Reading a minibinder interface through its substitutions

The target comes from the alpha subunit of Desulfosporosinus acetyl/propionyl-CoA carboxylase.

Target sequence: MKILSSMSGLINNILVAEGKTVKSGDVVAVVESMKMLIDIKSEAAGTITKVNCQLEEFVQDGQILFELED

Starting binder sequence: SLAVFNKLTAFLNYIEATFRKIQADPEPNEDNVRFLMRAGRKFVRAVKKAIRESGGEFEAEYREMIRQAREILRLLARILRKINQ

This is the structural model for those sequences.
């Protein structure tokens, strides 16, 4: 299971690390583009197995930011 | 590498598109201008790193990216000064 960016921009915040358990709807990162700050949410429950992004990194719409397992 | 080149191309395309939005705004927001200036500086640093690591691969393309980004940064600085007048 992968969590994707829903917008192109800069990573403003990362709210989870490897080993963190999340539920559906939990905010895992924030992406900034101009006056917009967009919450990136998990669509599933699970444990974060990989963090594929860093603070201030440019990310594209659809880029893989996290991986998780049930 | 091609992956690094494609990522930096996408980053430059994002910067250019965002700059056009700021140019089209009759009353540009200072925070938006400062955000794009921050993104542009990060971009230039990332391209300079890519040049150092590339072994000559895409070097001409990377140098052109820097020129384009620096022009945008110069124009953003002018917009910022006008906002602060």
């Amino acid at each position: 299971m992968k969590i994707l960016s829903s917008m192109s921009g800069l990573i403003n915040n990362i709210l989870v690390a490897e080993g963190k358990t999340v539920k559906s709807g939990d905010v895992v990162a924030v992406v900034e583009s101009m006056k917009m700050l967009i919450d990136i949410k998990s669509e599933a429950a699970g444990t974060i197995t990989k963090v594929n992004c860093q603070l201030e990194e440019f990310v594209q719409d659809g880029q893989i930011l996290f991986e998780l397992e049930d | 590498s091609l992956a690094v080149f494609n990522k930096l191309t996408a980053f430059l395309n994002y910067i250019e598109a965002t700059f056009r939005k700021i140019q089209a705004d009759p009353e540009p927001n200072e925070d938006n201008v400062r955000f794009l200036m921050r993104a542009g500086r990060k971009f230039v640093r990332a391209v300079k790193k890519a040049i150092r690591e590339s072994g000559g691969e895409f070097e001409a393309e990377y140098r052109e990216m820097i020129r384009q980004a620096r022009e945008i940064l110069r124009l953003l600085a002018r917009i910022l000064r006008k906002i602060n007048q």

Every structure and change in binding described here is predicted, not measured.

Does F35I strengthen, weaken or preserve the starting design's binding? It weakens it greatly, by this prediction. The binder's F35, on helix 2, lies against target L10, E32, S33 and M34. With isoleucine, no reliable bound arrangement emerges, suggesting that a branched side chain cannot replace the broad ring.

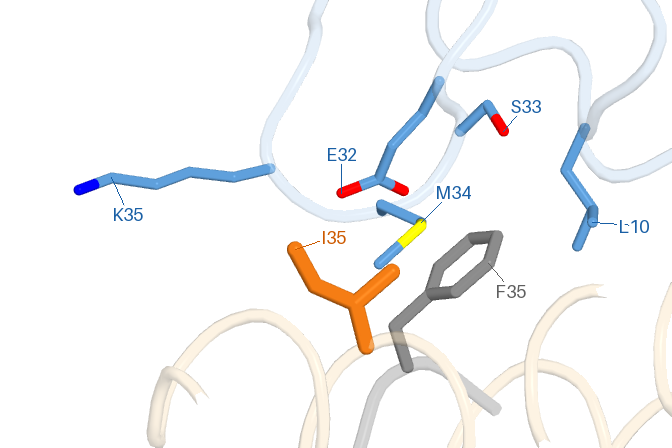
F35I beside target L10, E32, S33, M34 and K35, with the old side chain gray, the new one orange and target residues blue. These views use one predicted model apiece and draw its polar contacts as dashes; the description keeps to bonds found in a majority of the models.

Does A10S + F35V make the association less stable? Yes, it is predicted to be far less stable. The mutant alters A10, which touches target Q60 from helix 1, and again removes the ring. Its placement is uncertain, and losing F35 may be explanation enough.

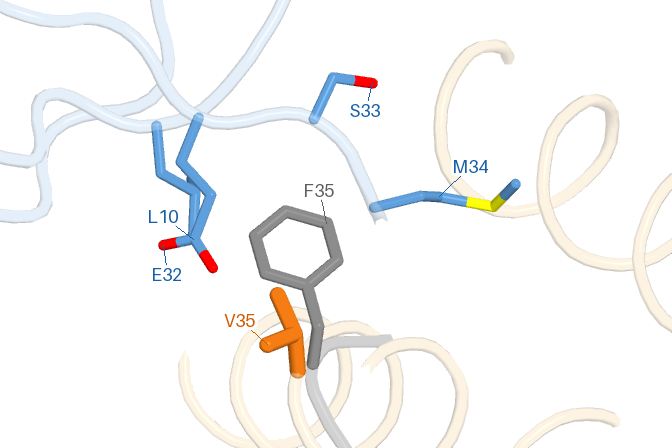
F35V laid onto the earlier design's pose, with target L10, E32, S33 and M34.

Is the T18N mutant a stronger binder? Yes, it is predicted to be stronger, and it becomes the current lead. On helix 1, both threonine and asparagine rest against target M34, so the contacts do not explain the gain.

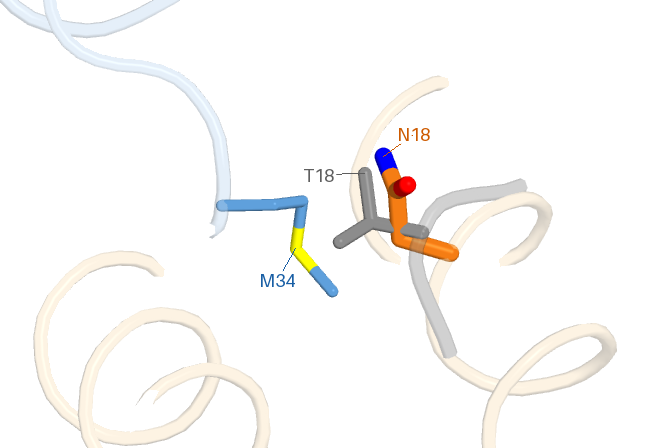
T18N beside target M34.

Is binding tighter, looser or the same with F11Y + I22D? Much looser, as modelled. On helix 1, tyrosine keeps F11's contacts with target L10 and F58, while aspartate nearly loses I22's contact with target M34. A new salt bridge from binder K42 to target E56 does not compensate. Either the hydroxyl or the charge may suit these nonpolar neighbours poorly.

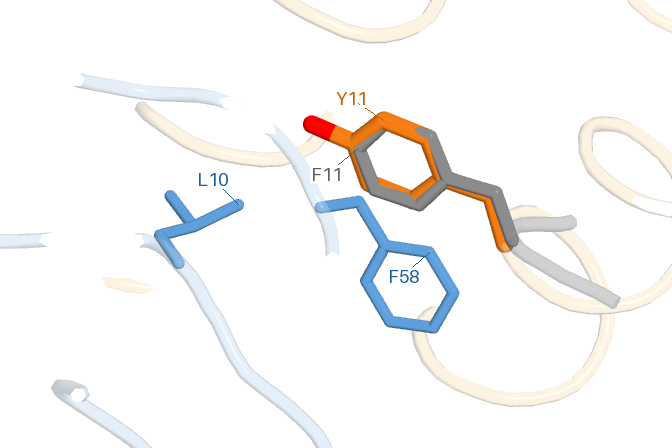
F11Y beside target L10 and F58.

Would F11Y + A39K compromise the binder's hold? Yes, severely, according to the prediction, which yields no dependable pose. A39, on helix 2, only grazes target L10, a residue that binder F11 also contacts. A long, charged lysine might crowd that spot, but tyrosine could also be responsible.

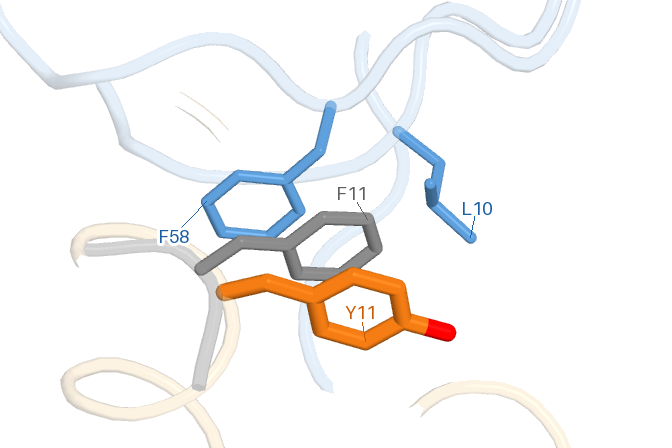
F11Y with target L10 and F58.

What does A10L + F11M do to affinity? It lowers predicted affinity sharply. Leucine keeps alanine's contact with target Q60, while methionine keeps target F58 but loses target L10. Binder K42 now reaches that leucine and pairs with target E56. The missing ring is a plausible cause, though neither substitution is tested alone.

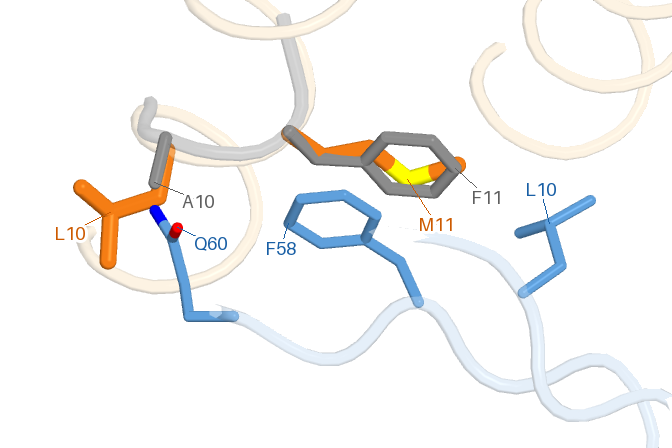
F11M and A10L beside target L10, F58 and Q60.

Does N18I + I22V strengthen, weaken or preserve binding? It weakens it, by this estimate. Binder position 18 still touches target M34, but the shorter valine at 22 no longer does. The cost may come from that gap, from giving up the favorable asparagine, or both.

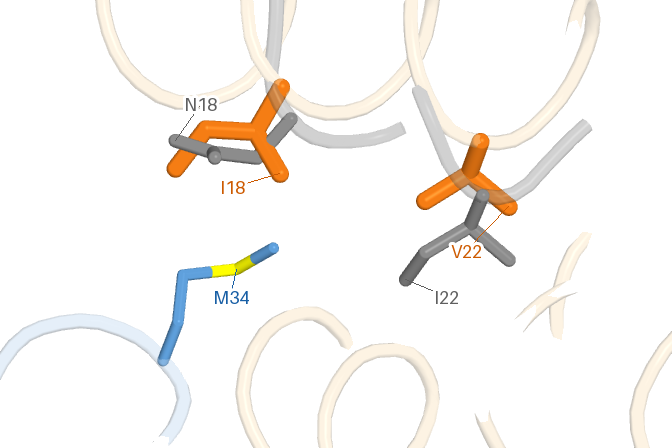
N18I and I22V beside target M34.

Does N29D + A46V destabilize the association? No, the modelled association becomes more stable, and both substitutions join T18N in the current lead. The binder's loop residue N29 already leans on target K35, and aspartate adds a salt bridge to it. Position 46, on helix 2, makes no lasting target contact either way, so charge pairing is the likelier explanation, though an unproven one.

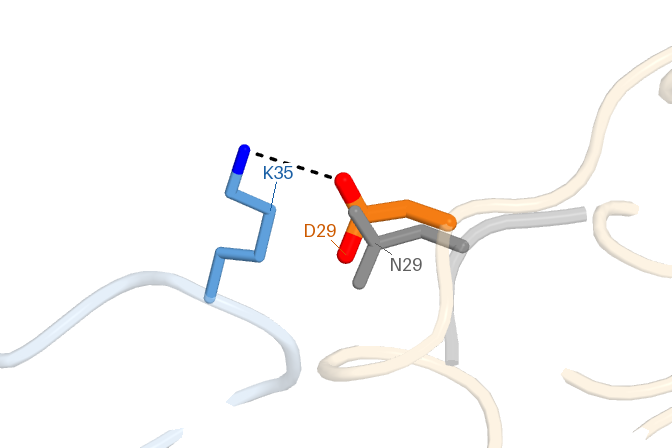
N29D beside target K35.

Is the D29E + R45K mutant a stronger binder? No, it is predicted to bind about as well, and the current lead stays. Glutamate preserves the packing and salt bridge with target K35, suggesting that either acid serves. On helix 2, lysine loses R45's salt bridge to target E56 with little apparent cost.

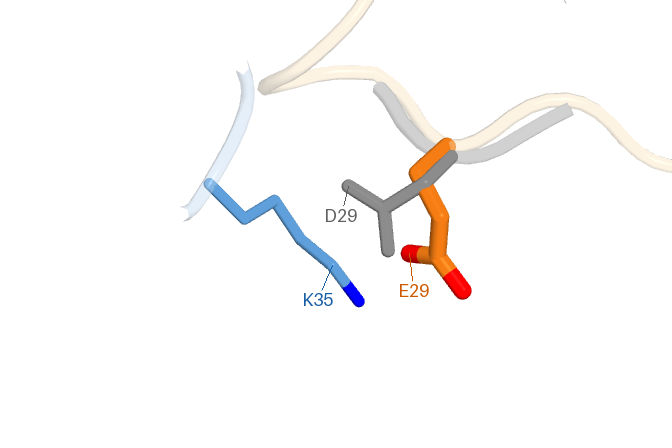
D29E beside target K35.

What is the verdict on Y14V + N32E: tighter, looser or the same? Far looser in the prediction, with no trustworthy placement. In the current lead, Y14 on helix 1 covers target S8, G9 and F58 and hydrogen-bonds to target S33. Binder N32, on helix 2, meets target M34 and K35 and hydrogen-bonds to the latter's backbone. Removing the ring or lengthening residue 32 could each spoil the fit.

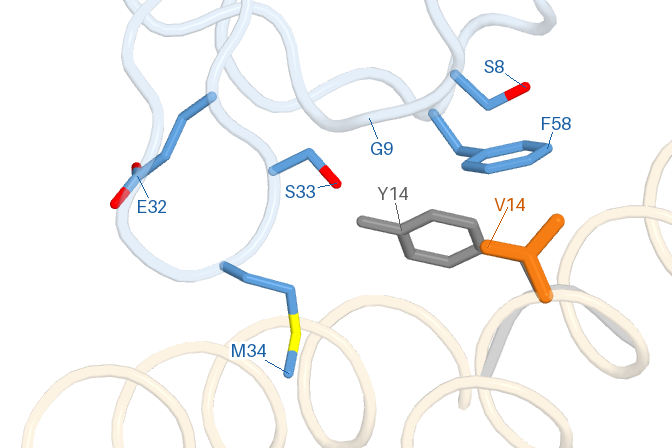
Y14V laid onto the earlier design's pose, with target S8, G9, E32, S33, M34 and F58.

Would F35N loosen the binder's hold? Yes, the expected hold is far weaker. Asparagine touches target M34 and hydrogen-bonds to its backbone, but gives up the ring's contacts with target L10, E32 and S33. Binder Y14 also loses its bond to target S33, and binder D29 its packing against target K35. A small polar group apparently cannot cover this patch.

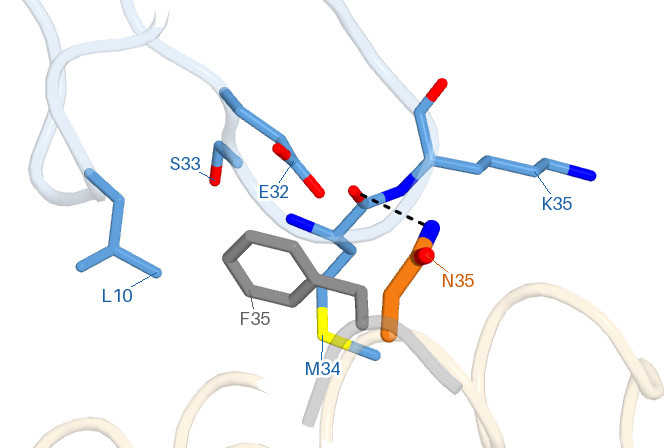
F35N beside target L10, E32, S33, M34 and K35.

What does Y14F + N32D do to affinity? It leaves predicted affinity about unchanged and is not kept. Phenylalanine retains tyrosine's packing without the hydrogen bond to target S33. Aspartate keeps asparagine's contacts and gains a salt bridge with target K35, but binder D29 loses its own, so the lysine seems merely to swap partners.

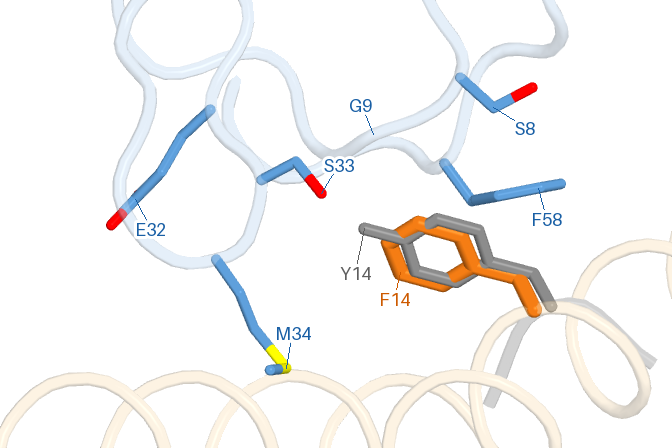
Y14F beside target S8, G9, E32, S33, M34 and F58.

Does L8A + Y14F strengthen, weaken or preserve binding? It preserves it, by this estimate, leaving the current lead in place. Binder position 8, on helix 1, has no persistent target contact before or after. Phenylalanine again covers target S8, G9 and F58, which suggests that the ring matters more than the hydroxyl.

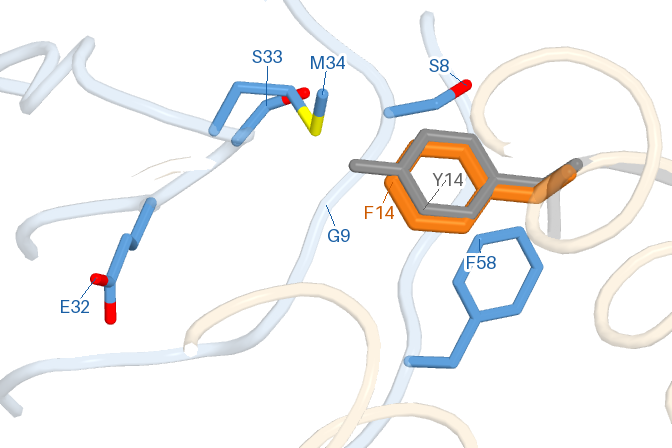
Y14F with target S8, G9, E32, S33, M34 and F58.

Does K42I + L75Q make the association less stable? No, it is computed to be more stable, and both substitutions enter the current lead. On helix 2, isoleucine sits against target E56 as lysine does, while position 75 on helix 3 has no steady partner on the target in either form. The contacts neither explain the gain nor show which substitution supplies it.

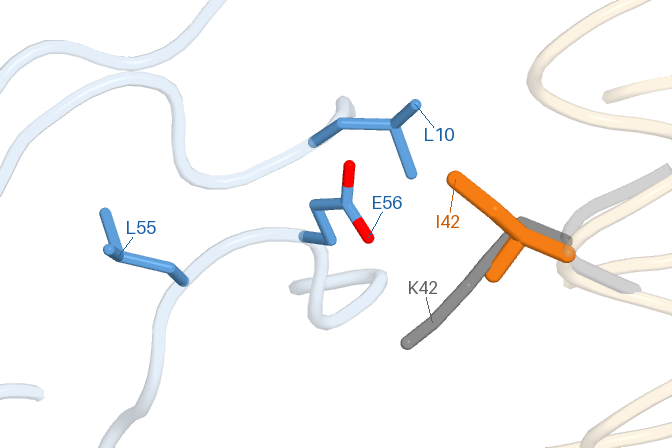
K42I beside target L10, L55 and E56.

Is the F11D + R38N mutant a stronger binder? No, it is predicted to be far weaker. Aspartate still touches target F58 and adds a hydrogen bond to target Q60, but loses target L10. On helix 2, asparagine forfeits R38's salt bridge with target E32 and only brushes target L10. Binder K7 loses its bridge to target E57, while binder I15 and A39 come against target F58, suggesting a shifted, poorer fit.

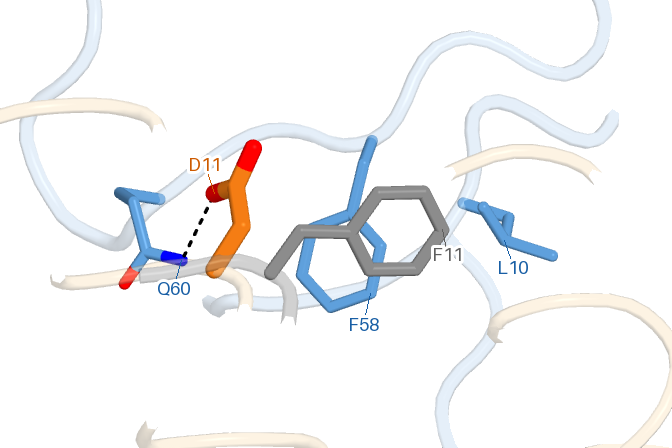
F11D beside target L10, F58 and Q60.

Does A10V + F35I give tighter, looser or similar binding? Much looser, as modelled. Valine touches target F58 as well as Q60, but isoleucine meets only target M34 and K35, leaving target L10, E32 and S33. Binder Y14 loses target S8 and S33, and binder I22 loses target M34. New contacts, including a bridge from binder R38 to target E56, apparently cannot make up for the ring.

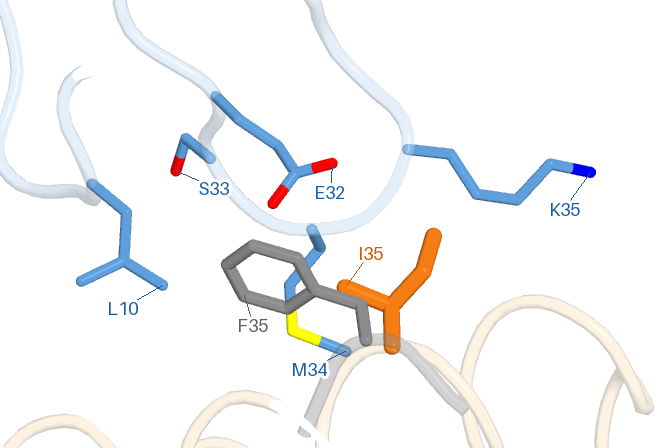
F35I beside target L10, E32, S33, M34 and K35.

Would K7G compromise the hold? Probably not: the predicted hold stays about the same, and the current lead keeps its lysine. Glycine on helix 1 gives up a salt bridge to target E57 and a hydrogen bond to the backbone of target F58. Such contacts may be worth little when water competes for them.

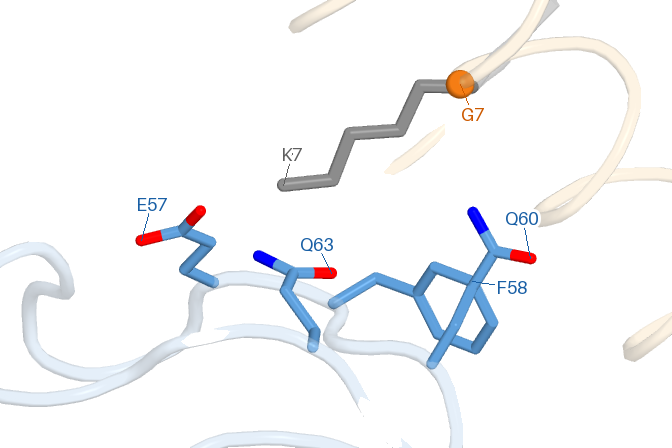
K7G beside target E57, F58, Q60 and Q63.

What does F19L + V46A do to affinity? It leaves computed affinity about the same and is not carried forward. Neither binder position 19, on helix 1, nor 46 holds a steady target contact before or after. That alanine can return at 46 supports N29D as the source of the gain from N29D + A46V.

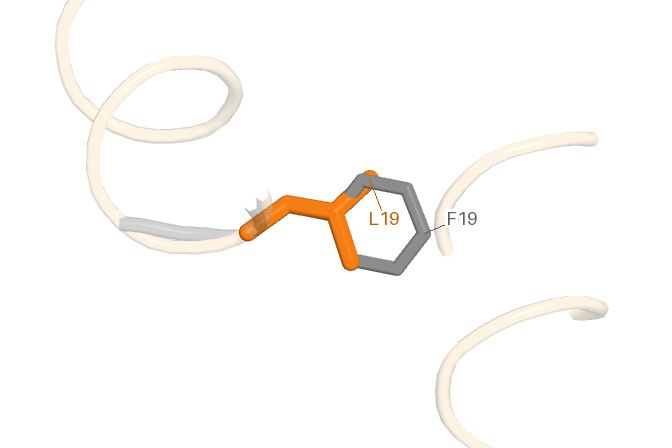
F19L, with no target residue close enough to draw.

The best design overall carries T18N + N29D + K42I + A46V + L75Q. It is predicted to bind far better than the start, with a confidently modelled interface.

Final sequence: SLAVFNKLTAFLNYIEANFRKIQADPEPDEDNVRFLMRAGRIFVRVVKKAIRESGGEFEAEYREMIRQAREILRQLARILRKINQ

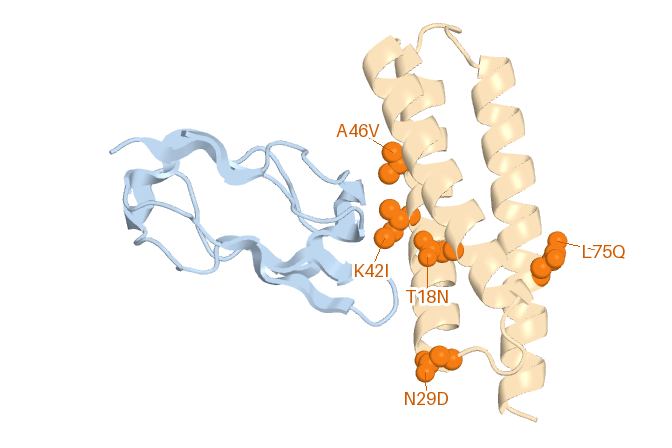
The final complex, with the target pale blue, the binder pale orange and side chains that differ from the start as orange spheres.

The predictions favor an aromatic core on the binder. The clearest case is phenylalanine at 35, spread over target L10, E32, S33 and M34. Position 14 accepts tyrosine or phenylalanine against target S8, G9 and F58. Phenylalanine at 11, against target L10 and F58, and isoleucine at 22, against target M34, also appear preferred, though that evidence comes from paired substitutions.

Around this core, the predictions favor asparagine at binder position 18, an acid at 29 facing target K35, and asparagine or aspartate at 32. Arginine at 38, paired with target E32, and isoleucine at 42 together with glutamine at 75 look worth keeping, while the salt bridges from binder K7 and R45 seem dispensable. What the predictions disfavor is trading the binder's interface rings for branched or small polar side chains, even when new hydrogen bonds form in exchange.